Interviewer: This site on nuclear movement protein nudC presents a greasy helical face bordered by charged loops. How does a minibinder cover one while satisfying the other?

The target sequence is MSADLDQNPSPADLAERERENKERKAREDAEQAQLPYKWTQTIRDVDVTAPIPANFKGRDLDVLLTKNKLRVAIKGQEPLIEGDFPHAIRVDESSWTLETTPTFPGKEISIHLDKVNKVEWWPHVVTTAPKIDVTKITPENSSLGDLDGETRAMVEKMMYDQRQKEMGGPSSDEQRKMDLLKKFQAEHPEMDFSNAKMG

The starting binder is SLNLEKMSYEEQEKAIIQLVLGAKFLIEDFSDKLTQEQKQEILKHVSDMNFEGLAELLKKLYEIHGDEEFENIINFVQ

The predicted pose of the binder on its target:
């Protein structure tokens, strides 16, 4: 029916969608907060940290780090992390360390995972863990701040050029060329490139 | 094909970031499987924001080399 095809949401509909999105995000955050570890990622790698009591040394840890599997446990205790990665890692570029920290409980295991596929976001560190929604990774999460400086500069240039194209203005390359022409014209006012009569 | 002019700023930023990251992964990790001409073609597609041109090149590379990463990059930049 044509009334059912009206796709212009009311302000109340938009407010309800925002509440639902906020509620879903809050549930996701709560699930992630229950993990005995924290993790972050860029498109290229994953970093995982977990607290370790100060009295344990590296030999007291049971750590398995293979192309497809991760296990981290204090020997004799339940694993902090155990399972298959969602995607393969490069073991030779991946590592773990145990460091003393000034904060409770005194130490921290840090795990660096180098992704084989550097164009895929991971929804979790291991497939047994709750997922995050990788389709909702925002610019802040994949932000220009997470990019190296060269990549960031290229993206910023491309965004500027897209804005100028939409407004009908010159690209950054075109602007540089125009600036050089303006400088030349200022140094040689007797030459008129517009063909206008200088009366 | 992607129409950047119909996208929000945030959607455009995400698409452009993904294009650059996909191309960077391709050039850095698969340099030994790319000719200099193909590297120049990749950079031109990026500067032109030509998502379809890059995808078409990646399909050809996938047919030649068989690395699944070429298909992964196609999916990432779309």
């Amino acid at each position: 029916m044509s009334a059912d095809l009206d796709q212009n949401p009311s302000p109340a509909d938009l407010a309800e969608r925002e509440r639902e999105n906020k509620e879903r995000k809050a549930r996701e955050d709560a699930e992630q907060a229950q993990l005995p570890y924290k993790w972050t990622q860029t498109i290229r790698d994953v970093d995982v940290t977990a607290p370790i009591p100060a009295n344990f040394k590296g030999r007291d840890l049971d750590v398995l780090l293979t192309k497809n599997k991760l296990r981290v446990a204090i020997k004799g205790q339940e694993p902090l992390i155990e399972g298959d990665f969602p995607h393969a890692i490069r073991v030779d570029e991946s590592s773990w360390t145990l460091e003393t920290t000034p904060t409770f409980p005194g130490k921290e295991i840090s795990i660096h995972l180098d992704k084989v596929n550097k164009v895929e976001w991971w929804p979790h560190v291991v497939t047994t863990a709750p997922k995050i929604d990788v389709t909702k990774i925002t610019p802040e999460n994949s932000s220009l701040g997470d990019l190296d400086g060269e990549t960031r500069a290229m993206v910023e240039k491309m965004m500027y050029d897209q804005r100028q194209k939409e407004m009908g203005g010159p690209s950054s390359d075109e602007q540089r060329k125009m600036d050089l022409l303006k400088k030349f014209q200022a140094e040689h006012p007797e030459m008129d490139f517009s063909n206008a009569k200088m009366g | 094909s992607l129409n950047l002019e119909k996208m929000s700023y945030e959607e455009q930023e995400k698409a452009i970031i993904q294009l650059v990251l996909g191309a960077k992964f391709l050039i850095e990790d698969f340099s030994d499987k790319l000719t200099q001409e193909q590297k120049q073609e990749i950079l031109k597609h990026v500067s032109d924001m030509n998502f379809e041109g890059l995808a078409e090149l990646l399909k050809k590379l996938y047919e030649i080399h068989g690395d699944e990463e070429f298909e992964n990059i196609i999916n990432f930049v779309q």

Designer: Each design is compared with the baseline, the best so far. All structures and binding effects here are predicted, not measured.

Interviewer: Take p.Met49Leu. This binder loop methionine rests against target Met158 and Gln162.

Designer: It is predicted to be deleterious. Leucine keeps both partners, but binder Ile16 loses target Val155. The contacts offer no clear cause.

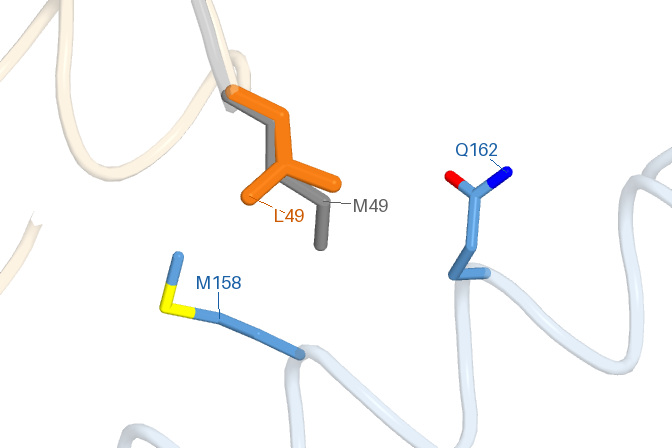
p.Met49Leu near target Met158 and Gln162, old binder overlaid on the new pose, with the old side chain gray, the new orange and target residues blue. These views use one predicted model apiece and draw its polar contacts as dashes; only those that persist from model to model count as bonds in the text.

Interviewer: And p.Ile17Val, in helix 1, where isoleucine meets target Leu144 and Val155?

Designer: That is predicted to be neutral, so the baseline stands. Valine keeps Val155 and trades Leu144 for Pro139, apparently an even exchange.

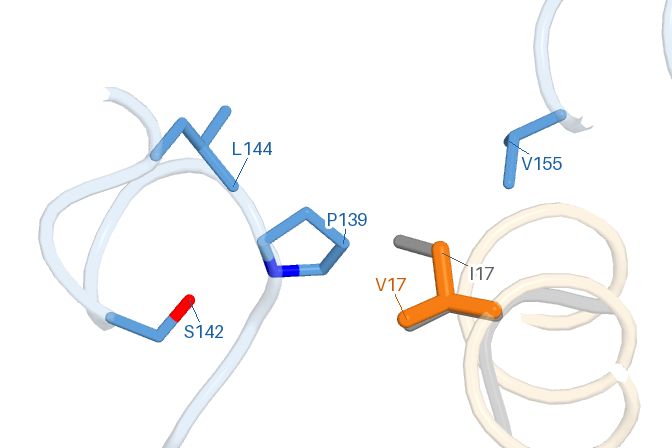
p.Ile17Val with target Pro139, Ser142, Leu144 and Val155.

Interviewer: What about p.Glu5Met/p.Gly22Leu/p.Phe25Val/p.Phe76Trp? On the target, Glu5 touches Glu166, Gly22 grazes Val119, Phe25 covers Asn117 through Val119, and Phe76 meets Ile43 and Val119.

Designer: Computed binding goes down sharply, and no reliable binding arrangement emerges. Crowding near Val119 is possible, but no single replacement can be blamed.

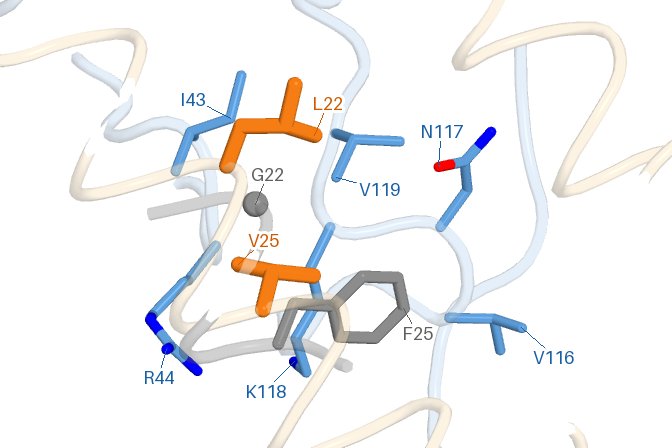
p.Phe25Val and p.Gly22Leu near target Ile43, Arg44 and Val116 through Val119.

Interviewer: In p.Leu21Phe, the original leucine nestles against target Ile43 and Leu147.

Designer: Predicted affinity is lower. The binder's placement becomes uncertain; perhaps a rigid ring is too bulky there.

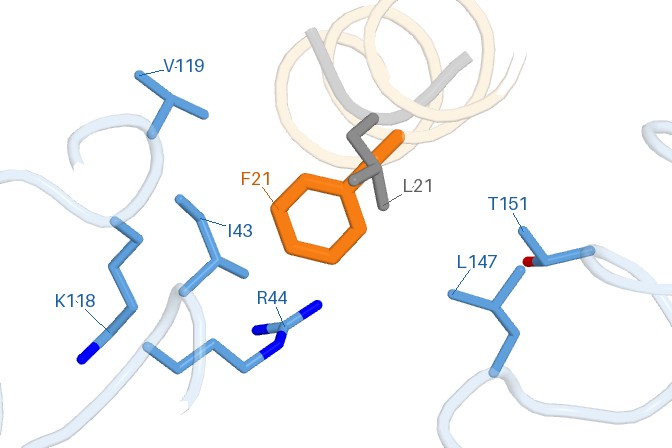
p.Leu21Phe among target Ile43, Arg44, Val119 and Leu147.

Interviewer: Consider p.Tyr9Met/p.Asp29Asn/p.Asn72Met/p.Phe76His. The old residues respectively meet target Met159, Lys118 through a salt bridge, Asn117, and Ile43 with Val119.

Designer: The set is predicted to be neutral and is not kept. The binder shifts: Met9 finds target Arg163, Met72 skims Thr135, and Asn29 and His76 lack stable partners. New contacts, including binder Lys24 with target Glu150, may offset the losses.

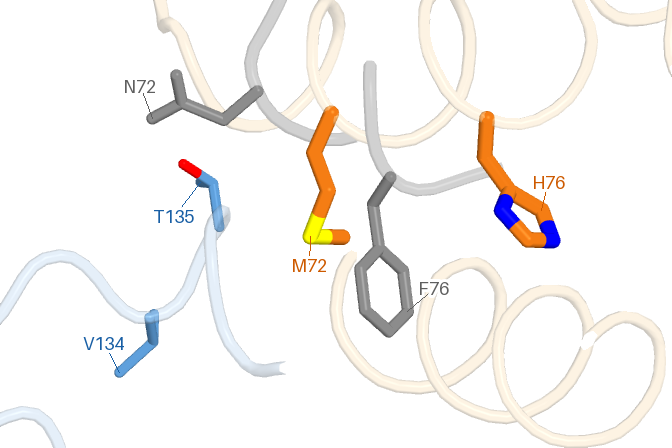
p.Asn72Met and p.Phe76His near target Val134 and Thr135, old binder overlaid.

Interviewer: How about p.Val20Phe? Valine sits against target Met154, Val155 and Met158.

Designer: It is predicted to impair binding. The ring adds target Thr151, but binder Val46 loses Met158, Met49 loses Gln162, and Lys24 approaches the target's like-charged Arg44. The bulk probably disturbs neighboring packing.

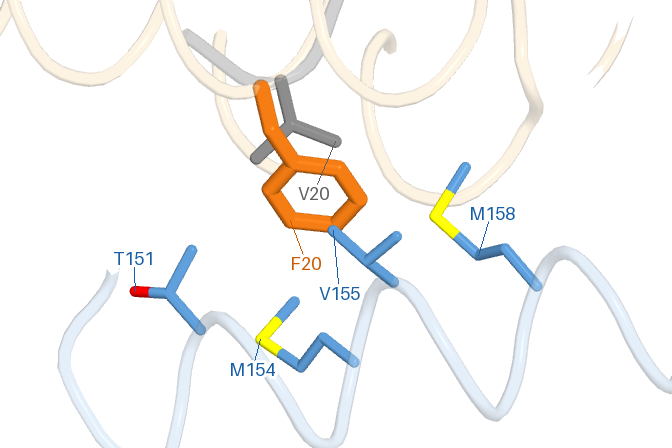
p.Val20Phe with target Thr151, Met154, Val155 and Met158.

Interviewer: Now p.Lys14Arg/p.Leu21Ile/p.Phe25Asn/p.Asn72Phe. On the target, Lys14 brushes Thr135 and Ile137, Leu21 meets Ile43 and Leu147, Phe25 covers Asn117 through Val119, and Asn72 touches Asn117.

Designer: Together they are predicted to be beneficial and become the baseline. Asn25 hydrogen-bonds to target Arg44, and Phe72 lies against Val116 and Asn117, while Arg14 and Ile21 make only glancing contact. Polar pairing may help, but the credit cannot be divided.

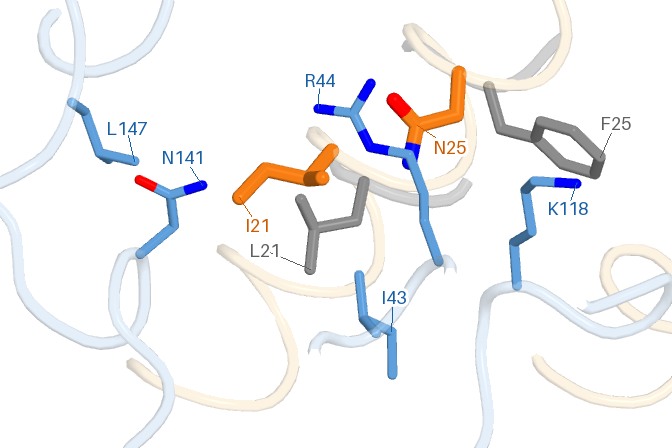
p.Phe25Asn and p.Leu21Ile near target Ile43, Arg44, Lys118 and Leu147, old binder overlaid.

Interviewer: Then p.Phe72His, changing that helix 4 ring beside target Val116 and Asn117?

Designer: Computed binding goes up substantially, and it is carried forward. Histidine retains the packing and hydrogen-bonds to Asn117, so a polar ring seems to suit this loop. Binder Arg14 also gains a hydrogen bond to the target's Thr135 backbone.

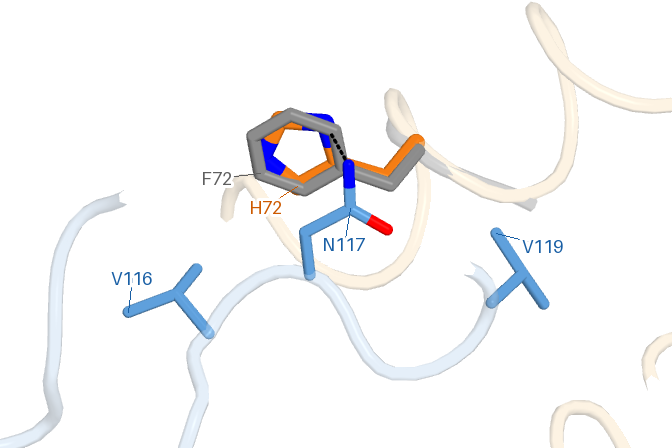
p.Phe72His with target Val116, Asn117 and Val119.

Interviewer: What of p.Glu5Ala? This loop glutamate only skirts target Gln162 and Glu166.

Designer: It is predicted to be harmless, leaving the baseline unchanged. Alanine is equally peripheral, suggesting this side chain contributes little.

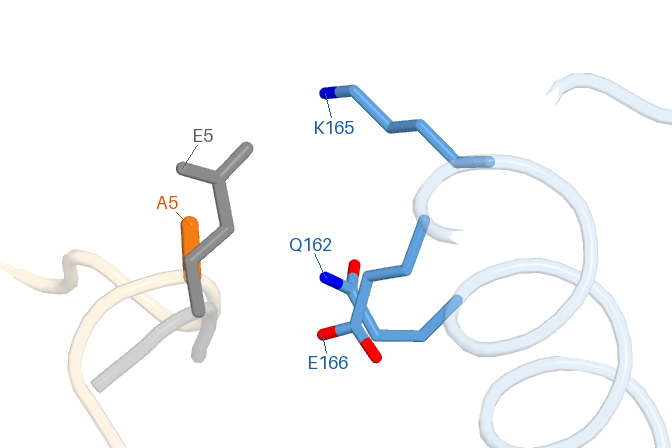
p.Glu5Ala near target Gln162, Lys165 and Glu166.

Interviewer: And p.Asn25Asp? Asparagine hydrogen-bonds to target Arg44 and leans on Lys118.

Designer: Predicted affinity is much lower, despite those positive neighbors. Aspartate still touches both but lacks the hydrogen bond. Binder Asp29 loses its salt bridge to Arg44, and Glu69 its bridge to Lys118. Another acid may upset an already balanced network.

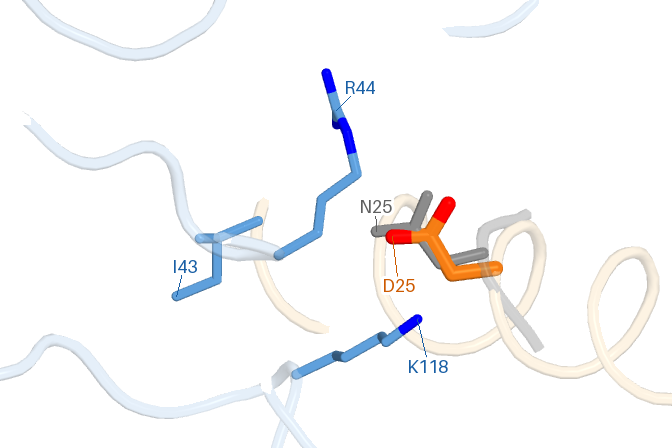
p.Asn25Asp with target Ile43, Arg44 and Lys118.

Interviewer: With p.His72Asn, the residue replaced lies on target Val116 and Asn117, hydrogen-bonding to the latter.

Designer: That is predicted to be harmful. Asparagine touches only Asn117, without the hydrogen bond, and binder Glu69 loses target Lys118. Polarity alone seems insufficient without the ring's reach.

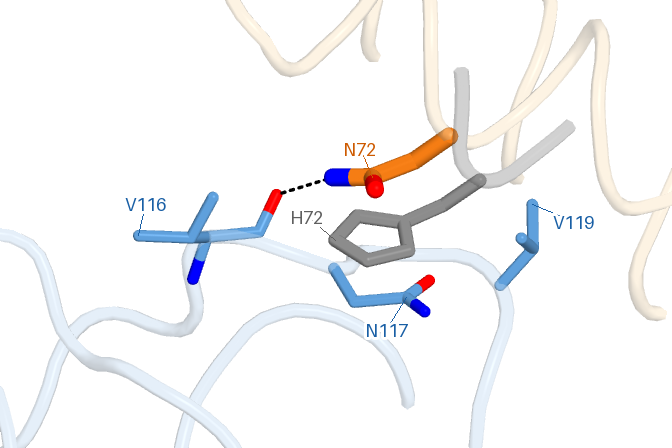
p.His72Asn with target Val116, Asn117 and Val119.

Interviewer: Nearby, p.Glu68Trp replaces an acid paired with target Lys67.

Designer: It is predicted to be strongly deleterious. Tryptophan finds no lasting partner, and binder Arg14 and Ile21 lose packing on target Thr135 and Ile43. The salt bridge probably helps position the binder.

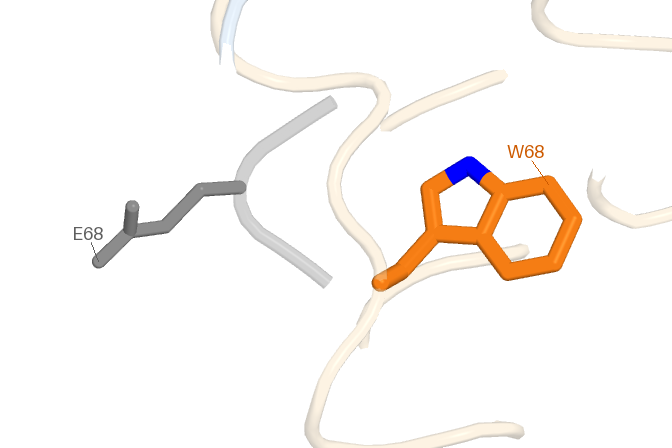
p.Glu68Trp, old binder overlaid, with no target residue close enough to draw.

Interviewer: What does p.Met49Leu do on this baseline, where methionine meets target Met158, Asp161 and Gln162?

Designer: Here it is predicted to be neutral, and methionine stays. Leucine preserves those contacts. Its earlier cost apparently depends on the surrounding interface.

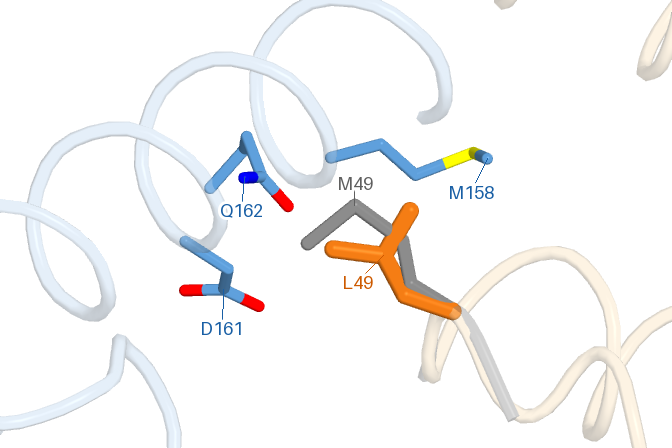
p.Met49Leu with target Met158, Asp161 and Gln162.

Interviewer: And p.Leu43Asp, where the binder's helix 2 touches target Met154?

Designer: Predicted affinity is about the same, and leucine stays. Aspartate makes no persistent contact, and binder Lys24 loses target Asp148 and Thr151. Those interactions appear dispensable here.

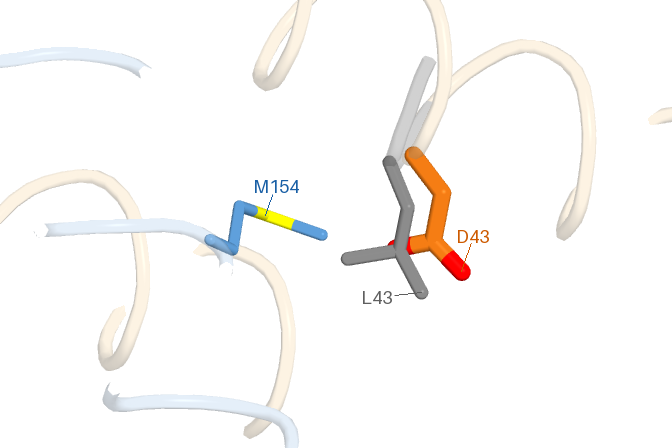
p.Leu43Asp beside target Met154.

Interviewer: Consider p.Asp29Val/p.Phe30Gln/p.Ile73Val/p.Phe76Leu. Asp29 bridges target Arg44 and Lys118, Phe30 grazes Arg90, Ile73 grazes Val119, and Phe76 rests on Val119.

Designer: The combination is predicted to impair binding severely. The binder moves, and none of the new residues holds a contact. Lost charge pairing and packing may both matter, though the earlier neutral set also changes Asp29 and Phe76, so neither is proven essential.

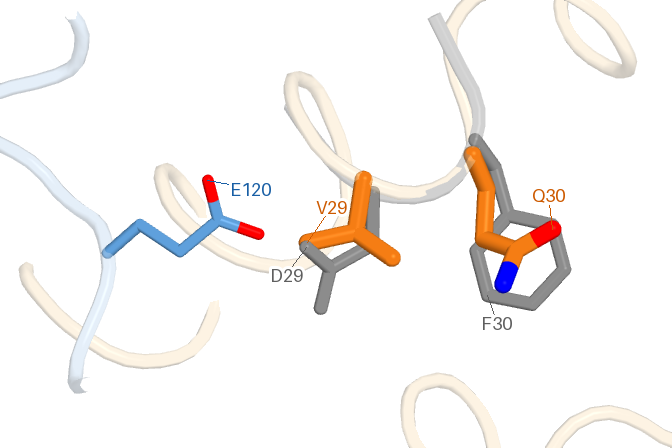
p.Asp29Val and p.Phe30Gln near target Glu120, old binder overlaid.

Interviewer: What about p.Ile21Leu? Isoleucine sits against target Ile43.

Designer: It is predicted to improve binding and is kept. Leucine reaches Leu147 as well, although binder Lys24 loses target Asp148. Branching farther from the backbone probably spans this gap better, without phenylalanine's bulk.

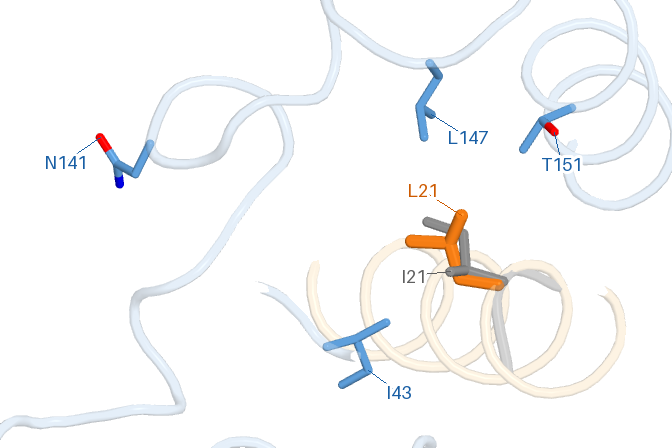
p.Ile21Leu with target Ile43, Asn141, Leu147 and Thr151.

Interviewer: Which design comes out on top?

Designer: That one, carrying p.Lys14Arg/p.Phe25Asn/p.Asn72His relative to the start. Its predicted affinity is far higher, and its interface is confidently modelled.

Its sequence is SLNLEKMSYEEQERAIIQLVLGAKNLIEDFSDKLTQEQKQEILKHVSDMNFEGLAELLKKLYEIHGDEEFEHIINFVQ

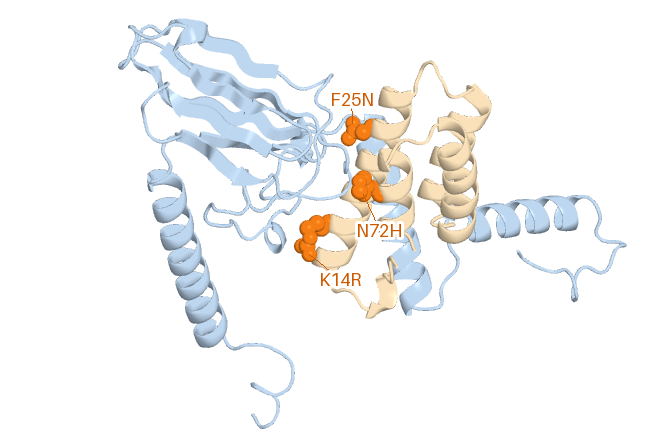
The final complex, target pale blue and binder pale orange, with side chains differing from the start as orange spheres.

Interviewer: So what does this target want?

Designer: The predictions favor moderately sized nonpolar side chains on the greasy face: binder Ile16, Ile17, Val20, Val46 and Met49 across target Met154, Val155, Met158 and Met159, and Leu21 between target Ile43 and Leu147.

At the loops, they favor specific polar partners: neutral Asn25 for target Arg44, the His72 ring for Val116 and Asn117, and Glu68 for Lys67. In the final model, binder Asp29 and Glu69 also pair with target Lys118, while Phe76 covers Val119.

Binder positions 5 and 43 look tolerant. The predictions argue against phenylalanine at 20 or 21, aspartate at 25, and trading the acid at 68 for tryptophan.